The target was a DUF1579 domain-containing protein.

Target sequence: MVDLTALPPGLYRGTVSGEESGDCQCRIEVRRLTEHALSLDYEAVGLDGLQHVEHTIVTSSALHVTAGEFPDVVTFRMSATGQYVADGAPFPMEIHAGWDGGSLTWAWHWAVPGEDLREKSRATTRPVR

Starting antibody Fv, numbered sequentially along the heavy (H:) and light (L:) chains: VH: QVQLQESGPGLVKPSETLSLTCTVSGFSVSKNDKHWVRQAPGKGLEWLGVISYTEKTTYNTPFTSRLTISVDTSKNQFSLKLSSVTAADTAVYYCARSKFLTIVHWGQGTLVTVSS VL: EIVLTQSPDFQSVTPKEKVTITCRASQSVGYLLHWYQQKPDQSPKLLIKHASILASGIPSRFSGSGSGTDFTLTINSLEAEDAATYYCQQYLSYPYTFGQGTKLEIK

Backbone model:
């Protein structure tokens, strides 16, 4: 559904909101790595300083994510319904990404034990020239 | 800045209900999962239960018949009630907040003594 | 319920020594294990998250390792301020459970 490989390279800025994040400023750096892959480097900064860091290799069908919360890389694969679903993670996680040509959205969905997936955070960003 | 502070009576009589309130600031009590943990004097940490951001509760097995955790969003507070207490319920009670399945913020704790 | 068993229960240690504390889970928890430090009369403090990731503000002399059922907390060069009780905690499933604790004292 979304084609993240079409993201223009450069800096994106915006905010993060949701049930698991306080109000944070967000920056995302997008770089073309190859004709088939981007890097997406994500930082969220709140009142207590740096709150969250992710580094993602984006391909046409997958996200390969490292973050402060993971000891190893977690691969998320595009599902038939358009979200990226974690492969081999110890609990359910999804990334819901959107690009409309002007706004990049990046939302984490996960669940505590015994509960359904729910949006925990959403970054809404725009390119900076 | 996130802060959690427990309040309530420090002395409770046997068979009565222990009632504590956690007042939070720096986040909305409707967000994240909120926990109660206790520690008997000289003993280890014991997880009592959690209330999720959807207000679903899960209690540790020994407490399922006696424990109630609830949220009051208008006061930015969440609470613990433990009924039918005995001397074995004497402990320091901590409220806490988790982010991404990790308890990162703890209250200072409040000692509750169960005694005649 | 997942039982966590720490070893040792107590250790008297000399500054600058390497200290190792273990935690064994009654079933596999993957990497879903945290370590907490609790000094006398204080609240617990997150030390290591997700088995091996240092929490914000924690000195690099602390490290965590392991997965599955066997986990280790290491203090590579003990300082006097590290005298505390250390707890492992699993978060694979509710109820969350803690190990019984390991108390470190300075000789």
């Amino acid at each position: 559904m979304v084609d993240l490989t079409a993201l223009p390279p450069g800096l994106y800025r915006g905010t993060v909101s949701g049930e698991e994040s306080g109000d944070c400023q967000c920056r995302i750096e997008v770089r073309r790595l190859t004709e088939h892959a981007l890097s997406l480097d994500y930082e969220a900064v709140g009142l207590d300083g740096l709150q969250h860091v992710e580094h993602t290799i984006v391909t046409s069908s997958a996200l390969h994510v490292t973050a402060g919360e993971f000891p190893d890389v977690v691969t998320f694969r595009m599902s038939a319904t358009g979200q990226y679903v974690a492969d081999g993670a110890p609990f359910p996680m999804e990334i819901h990404a959107g690009w409309d040509g002007g706004s990049l959205t990046w939302a984490w969905h996960w669940a505590v034990p015994g509960e359904d997936l729910r949006e925990k955070s959403r970054a809404t960003t725009r390119p900076v020239r | 800045q996130v802060q959690l502070q427990e309040s309530g009576p420090g002395l409770v009589k046997p068979s009565e209900t222990l009632s504590l309130t956690c007042t939070v600031s720096g986040f909305s009590v409707s967000k994240n999962d909120k926990h109660w943990v206790r520690q008997a004097p000289g003993k280890g940490l014991e997880w009592l239960g959690v209330i999720s951001y959807t207000e679903k509760t899960t209690y540790n097995t020994p407490f399922t018949s006696r424990l109630t955790i609830s949220v009051d969003t208008s006061k930015n507070q969440f609470s613990l009630k433990l009924s039918s207490v005995t001397a074995a319920d004497t402990a320091v009670y901590y409220c806490a907040r988790s982010k991404f399945l990790t308890i990162v913020h703890w209250g200072q704790g409040t000692l509750v003594t169960v005694s005649s | 319920e997942i039982v966590l068993t720490q070893s040792p229960d107590f250790q008297s240690v000399t500054p600058k020594e390497k200290v190792t504390i273990t935690c064994r889970a009654s079933q596999s928890v993957g990497y879903l294990l945290h370590w907490y430090q609790q000094k006398p009369d204080q609240s617990p403090k997150l030390l290591i998250k997700h088995a091996s990731i240092l929490a914000s503000g924690i000195p690099s002399r602390f490290s965590g390792s392991g997965s599955g059922t066997d986990f280790t907390l290491t203090i590579n060069s003990l300082e006097a301020e590290d005298a505390a009780t250390y707890y492992c905690q699993q978060y694979l499933s509710y109820p969350y459970t803690f190990g019984q604790g390991t108390k470190l004292e300075i000789k």

Every structure and binding effect described here was predicted by computation, and none was measured.

## Candidate 1: L:Y31A

When introduced into this binder, Y to A at position L:31 impaired predicted binding. The CDR-L1 tyrosine had rested against target P71 and P90, whereas the alanine variant could not be placed reliably on the target. Aromatic rings stack well on prolines, and a methyl group was probably too small to substitute. The tyrosine stayed.

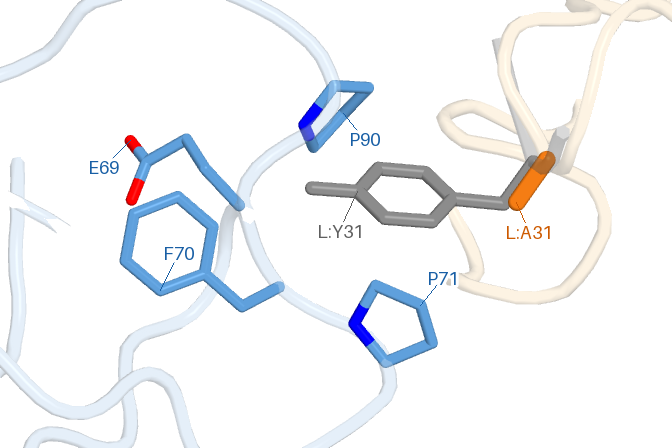
L:Y31A overlaid on the parent's pose near target E69, F70, P71 and P90, with the old side chain gray, the new one orange and target residues blue. Each close-up shows one of several predicted models, with close polar atoms joined by dashes; the discussion ignores those that don't recur across predictions.

## Candidate 2: L:Y91S

The binder was changed by Y to S at position L:91, and a large enhancement in predicted binding followed. Both side chains at this CDR-L3 site only grazed target P113. Elsewhere, L:L92 settled against target P90 and L:H50 lost its packing on target E69. Removing the ring may have let the loop seat better, but the contacts did not explain so large a gain. This became the parent sequence.

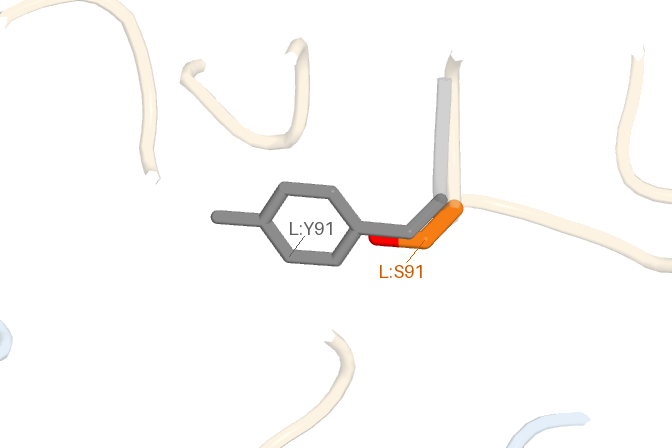
L:Y91S, with no target residue near enough to be drawn.

## Candidate 3: L:S93E

The variant with S to E at position L:93 was expected to bind about as well as the parent sequence. The CDR-L3 serine had only brushed target P113, and glutamate found no lasting partner, so little was lost or gained. The edit was set aside.

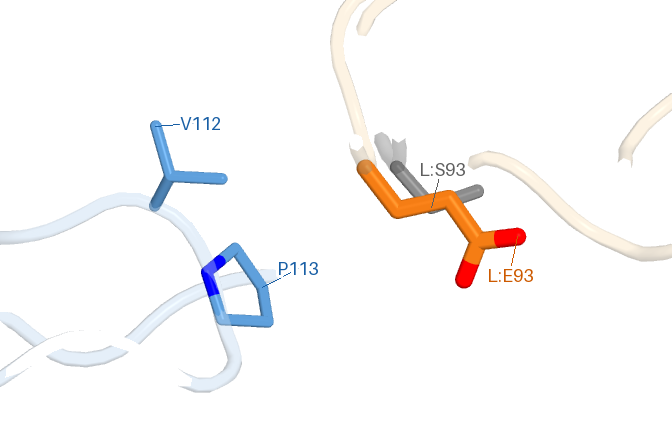
L:S93E beside target V112 and P113.

## Candidate 4: L:S52R

A look at S to R at position L:52 showed no real movement in computed binding. Serine in CDR-L2 had scarcely reached target P71, while arginine lay against it and formed a salt bridge with target D72. The cost of desolvating and ordering a long side chain may have cancelled the benefit. Serine was retained.

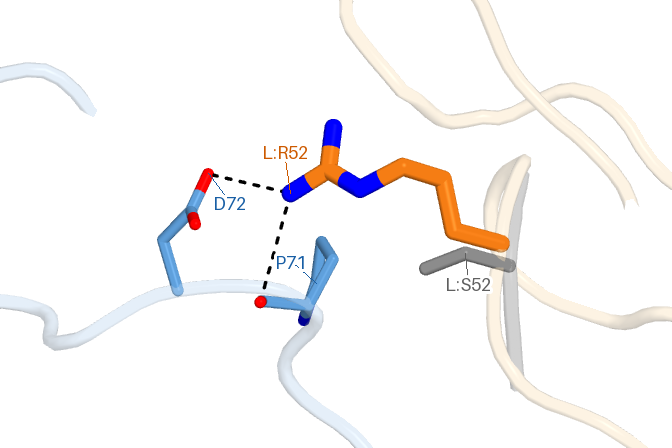
L:S52R beside target P71 and D72.

## Candidate 5: L:Y31F

Introducing Y to F at position L:31 had no appreciable effect on modelled binding. Phenylalanine kept the contacts with target P71 and P90 and added F70 and F91. H:N32 gained a hydrogen bond to the target's E20 backbone, H:Y53 gained one to target E19, and L:H50 again met target E69. Taken with the alanine result, this suggested that the ring mattered and the hydroxyl was dispensable. The parent sequence stood.

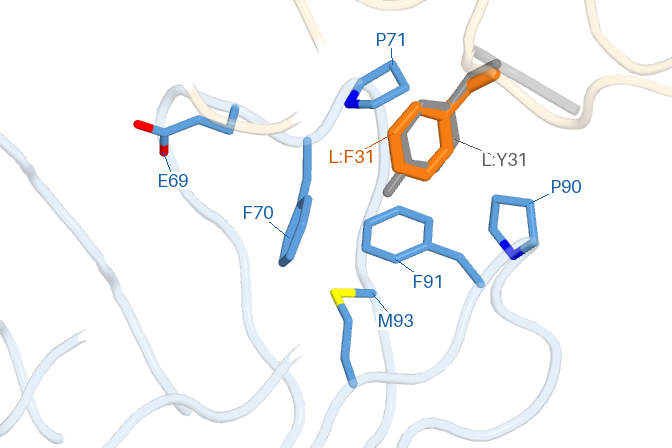
L:Y31F among target E69, F70, P71, P90, F91 and M93.

## Candidate 6: L:Y94H

Changing Y to H at position L:94 brought no net effect on predicted binding. The CDR-L3 tyrosine had leaned on target P113, whereas histidine merely skimmed target E115. The proline contact apparently contributed little, and the edit was not kept.

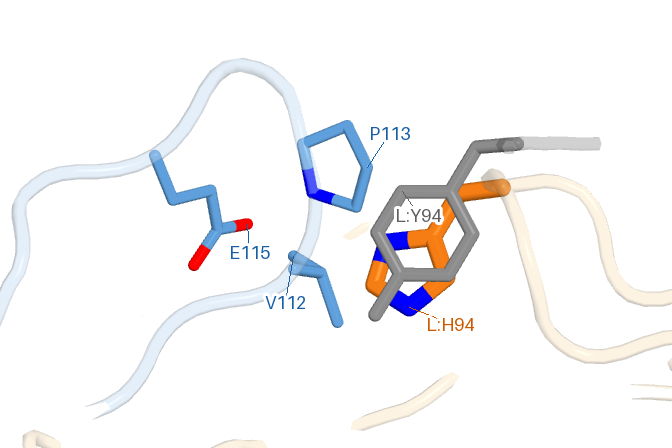
L:Y94H near target V112, P113 and E115.

## Candidate 7: H:Y53E and L:S93E

The variant combining Y to E at position H:53 with S to E at position L:93 was expected to bind more tightly than the parent sequence. In CDR-H2, the tyrosine had lain across target E19, R118 and K120, hydrogen bonding to the last two. Glutamate stayed against R118 and formed salt bridges with both basic residues. L:E93, like the serine before it, only grazed target P113.

The gain came despite lost hydrogen bonds from H:K31 to the target's G18 backbone, and from H:N32 to the target's E19 backbone and to E20. Since the light-chain edit had been neutral alone, charge pairing at H:53 was the likelier cause. Both edits were carried forward.

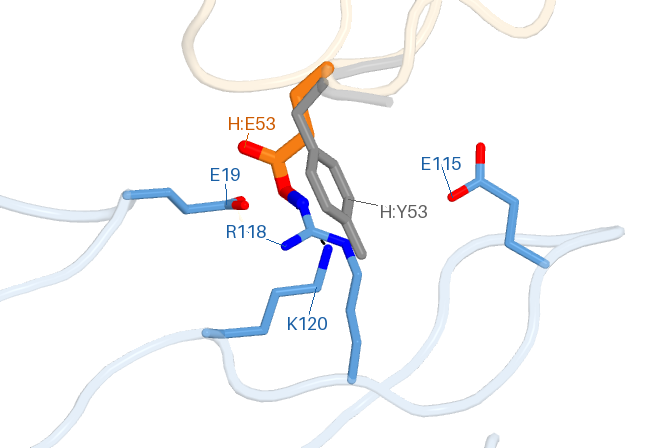
H:Y53E with target E19, E115, R118 and K120.

## Candidate 8: L:Y31D

On examination, Y to D at position L:31 weakened predicted binding. Aspartate still touched target P71 but gave up P90, and L:H50 lost a hydrogen bond to the target's E69 backbone. A short, charged group presumably covered this nonpolar surface poorly, again pointing to a need for the ring. The edit was dropped.

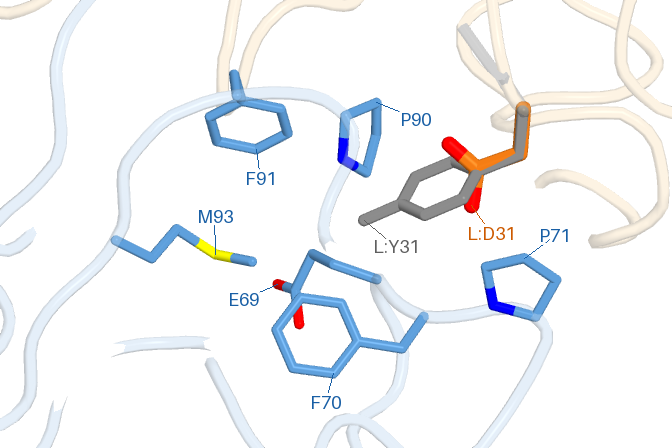
L:Y31D among target E69, F70, P71, P90, F91 and M93.

## Candidate 9: H:D33E

Placed in the parent sequence, D to E at position H:33 improved computed binding. The CDR-H1 aspartate had hardly reached target V112, whereas glutamate packed against it. With the charge unchanged, the extra methylene probably supplied the reach and a little nonpolar surface. This candidate became the new parent sequence.

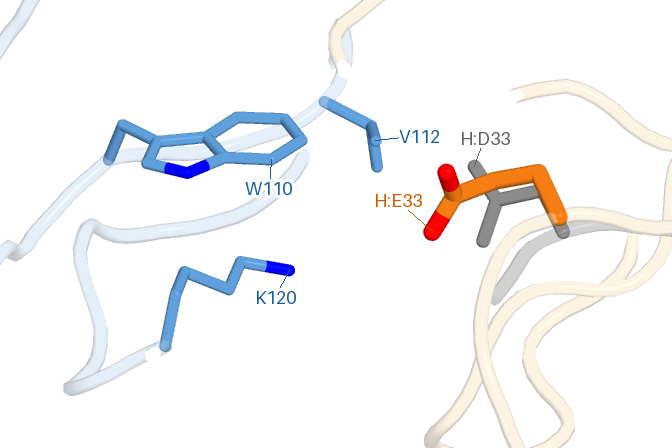
H:D33E with target W110, V112 and K120.

## Candidate 10: L:L92Y

The binder was altered by L to Y at position L:92, with no net change in modelled binding. Both CDR-L3 side chains sat against target P90, so the larger ring seemed to offer nothing beyond what leucine provided. Leucine remained.

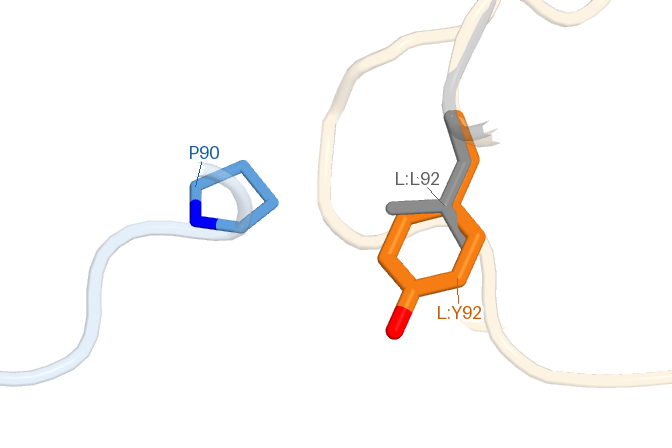
L:L92Y beside target P90.

## Candidate 11: L:E93S

The reversion of E to S at position L:93 was predicted to bind about as well as the parent sequence. Either residue made only glancing contact with target P113. This supported crediting the earlier paired gain to H:E53. The parent sequence kept L:E93.

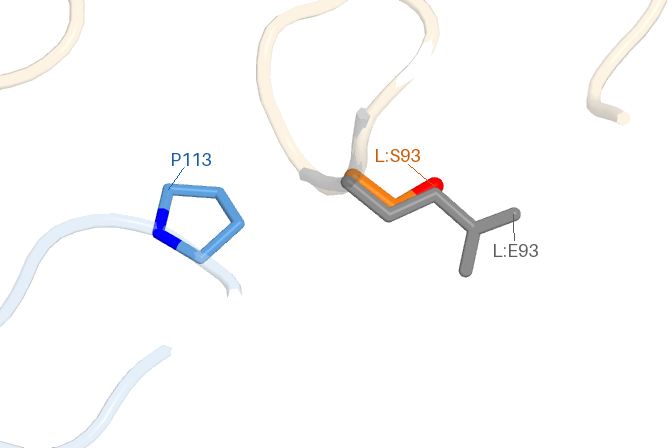
L:E93S beside target P113.

## Candidate 12: H:R97L

A look at R to L at position H:97 found predicted binding essentially unmoved. The arginine at the base of CDR-H3 had formed a salt bridge with target E20, while leucine made no persistent contact. L:H50 also lost its hydrogen bond to the target's E69 backbone, but H:F27 came to rest on target E20, perhaps compensating. Arginine was kept.

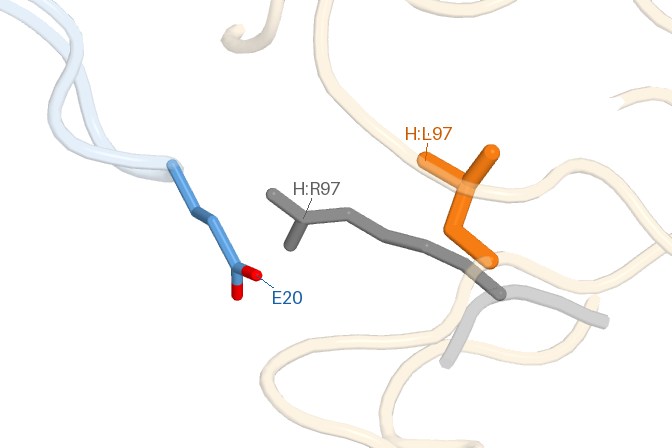
H:R97L near target E20.

## Candidate 13: L:L92T

When introduced, L to T at position L:92 had little effect on computed binding. Threonine gave up leucine's contact with target P90 and only brushed P113. With leucine, tyrosine and threonine all comparable, this packing looked optional, and an unlikely sole explanation for the gain in candidate 2. The edit was not adopted.

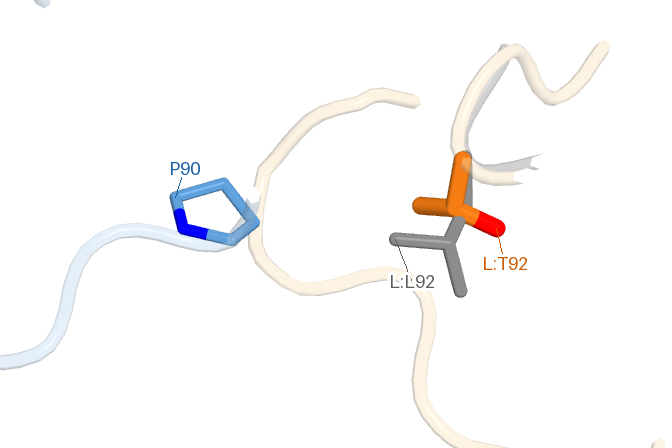
L:L92T near target P90.

## Candidate 14: H:E33K and H:T102P

The binder was changed by E to K at position H:33 and T to P at position H:102, and predicted binding suffered. Lysine traded the contact with target V112 for a salt bridge to target E115, while bringing its positive charge close to target K120. Neither residue at H:102, in CDR-H3, held a steady contact.

H:S52 and H:K56 lost their contacts with target E115, and H:R97 lost its bridge to target E20, although H:K31 and H:N32 gained hydrogen bonds to the target backbone at G18, E19 and S21. Charge repulsion or a loop distorted by proline could have been responsible, but neither edit was tried alone. Both were discarded.

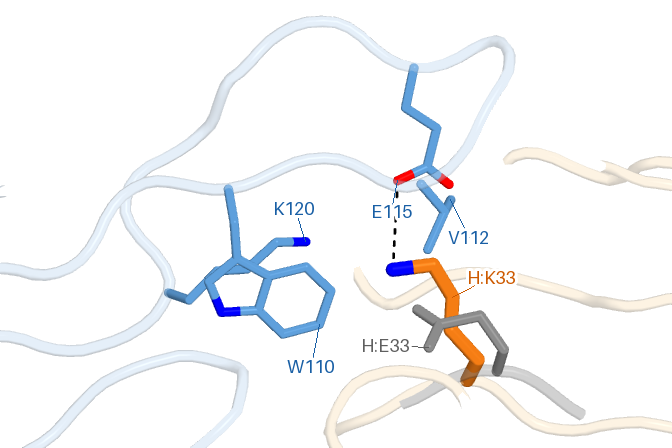
H:E33K with target W110, V112, E115 and K120.

## What the predictions favored

Candidate 9 ranked highest, with predicted binding far better than that of the starting design. It carried H:D33E, H:Y53E, L:Y91S and the apparently neutral L:S93E.

Final sequence: VH: QVQLQESGPGLVKPSETLSLTCTVSGFSVSKNEKHWVRQAPGKGLEWLGVISETEKTTYNTPFTSRLTISVDTSKNQFSLKLSSVTAADTAVYYCARSKFLTIVHWGQGTLVTVSS VL: EIVLTQSPDFQSVTPKEKVTITCRASQSVGYLLHWYQQKPDQSPKLLIKHASILASGIPSRFSGSGSGTDFTLTINSLEAEDAATYYCQQSLEYPYTFGQGTKLEIK

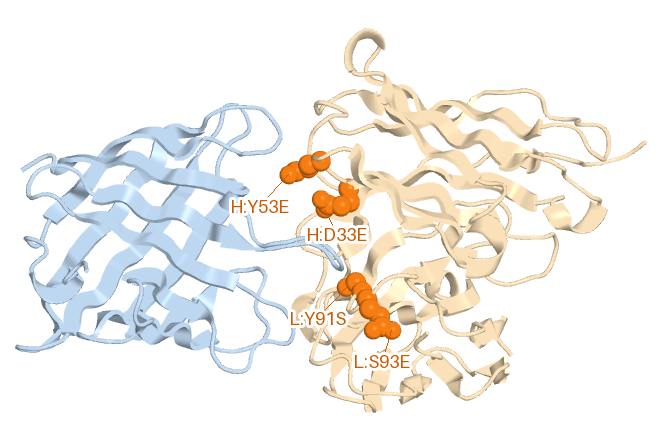
The whole final complex, with the target pale blue, the binder pale orange and side chains that differ from the start as orange spheres.

In this confidently modelled interface, H:F100 and H:L101 together covered the target's hydrophobic F70, F91, M93, W110 and V112, with L:L32 on target P90 and F91 and L:I53 on target E69 to P71. H:S52 and H:K56 held the target loop at G114 and E115, and H:K99 paired with target E20. None of these binder positions was varied, so their importance was inferred from structure alone.

Among the edited positions, the predictions favored an aromatic ring at L:31 against target P71 and P90, a small serine at L:91, an acidic side chain at H:53 facing target R118 and K120, and glutamate's reach at H:33 toward target V112. They were indifferent to the substitutions tried at L:52, L:92, L:93, L:94 and H:97, even where a salt bridge came or went. They argued against alanine or aspartate at L:31, a bulky tyrosine at L:91, and the combination of lysine at H:33 with proline at H:102.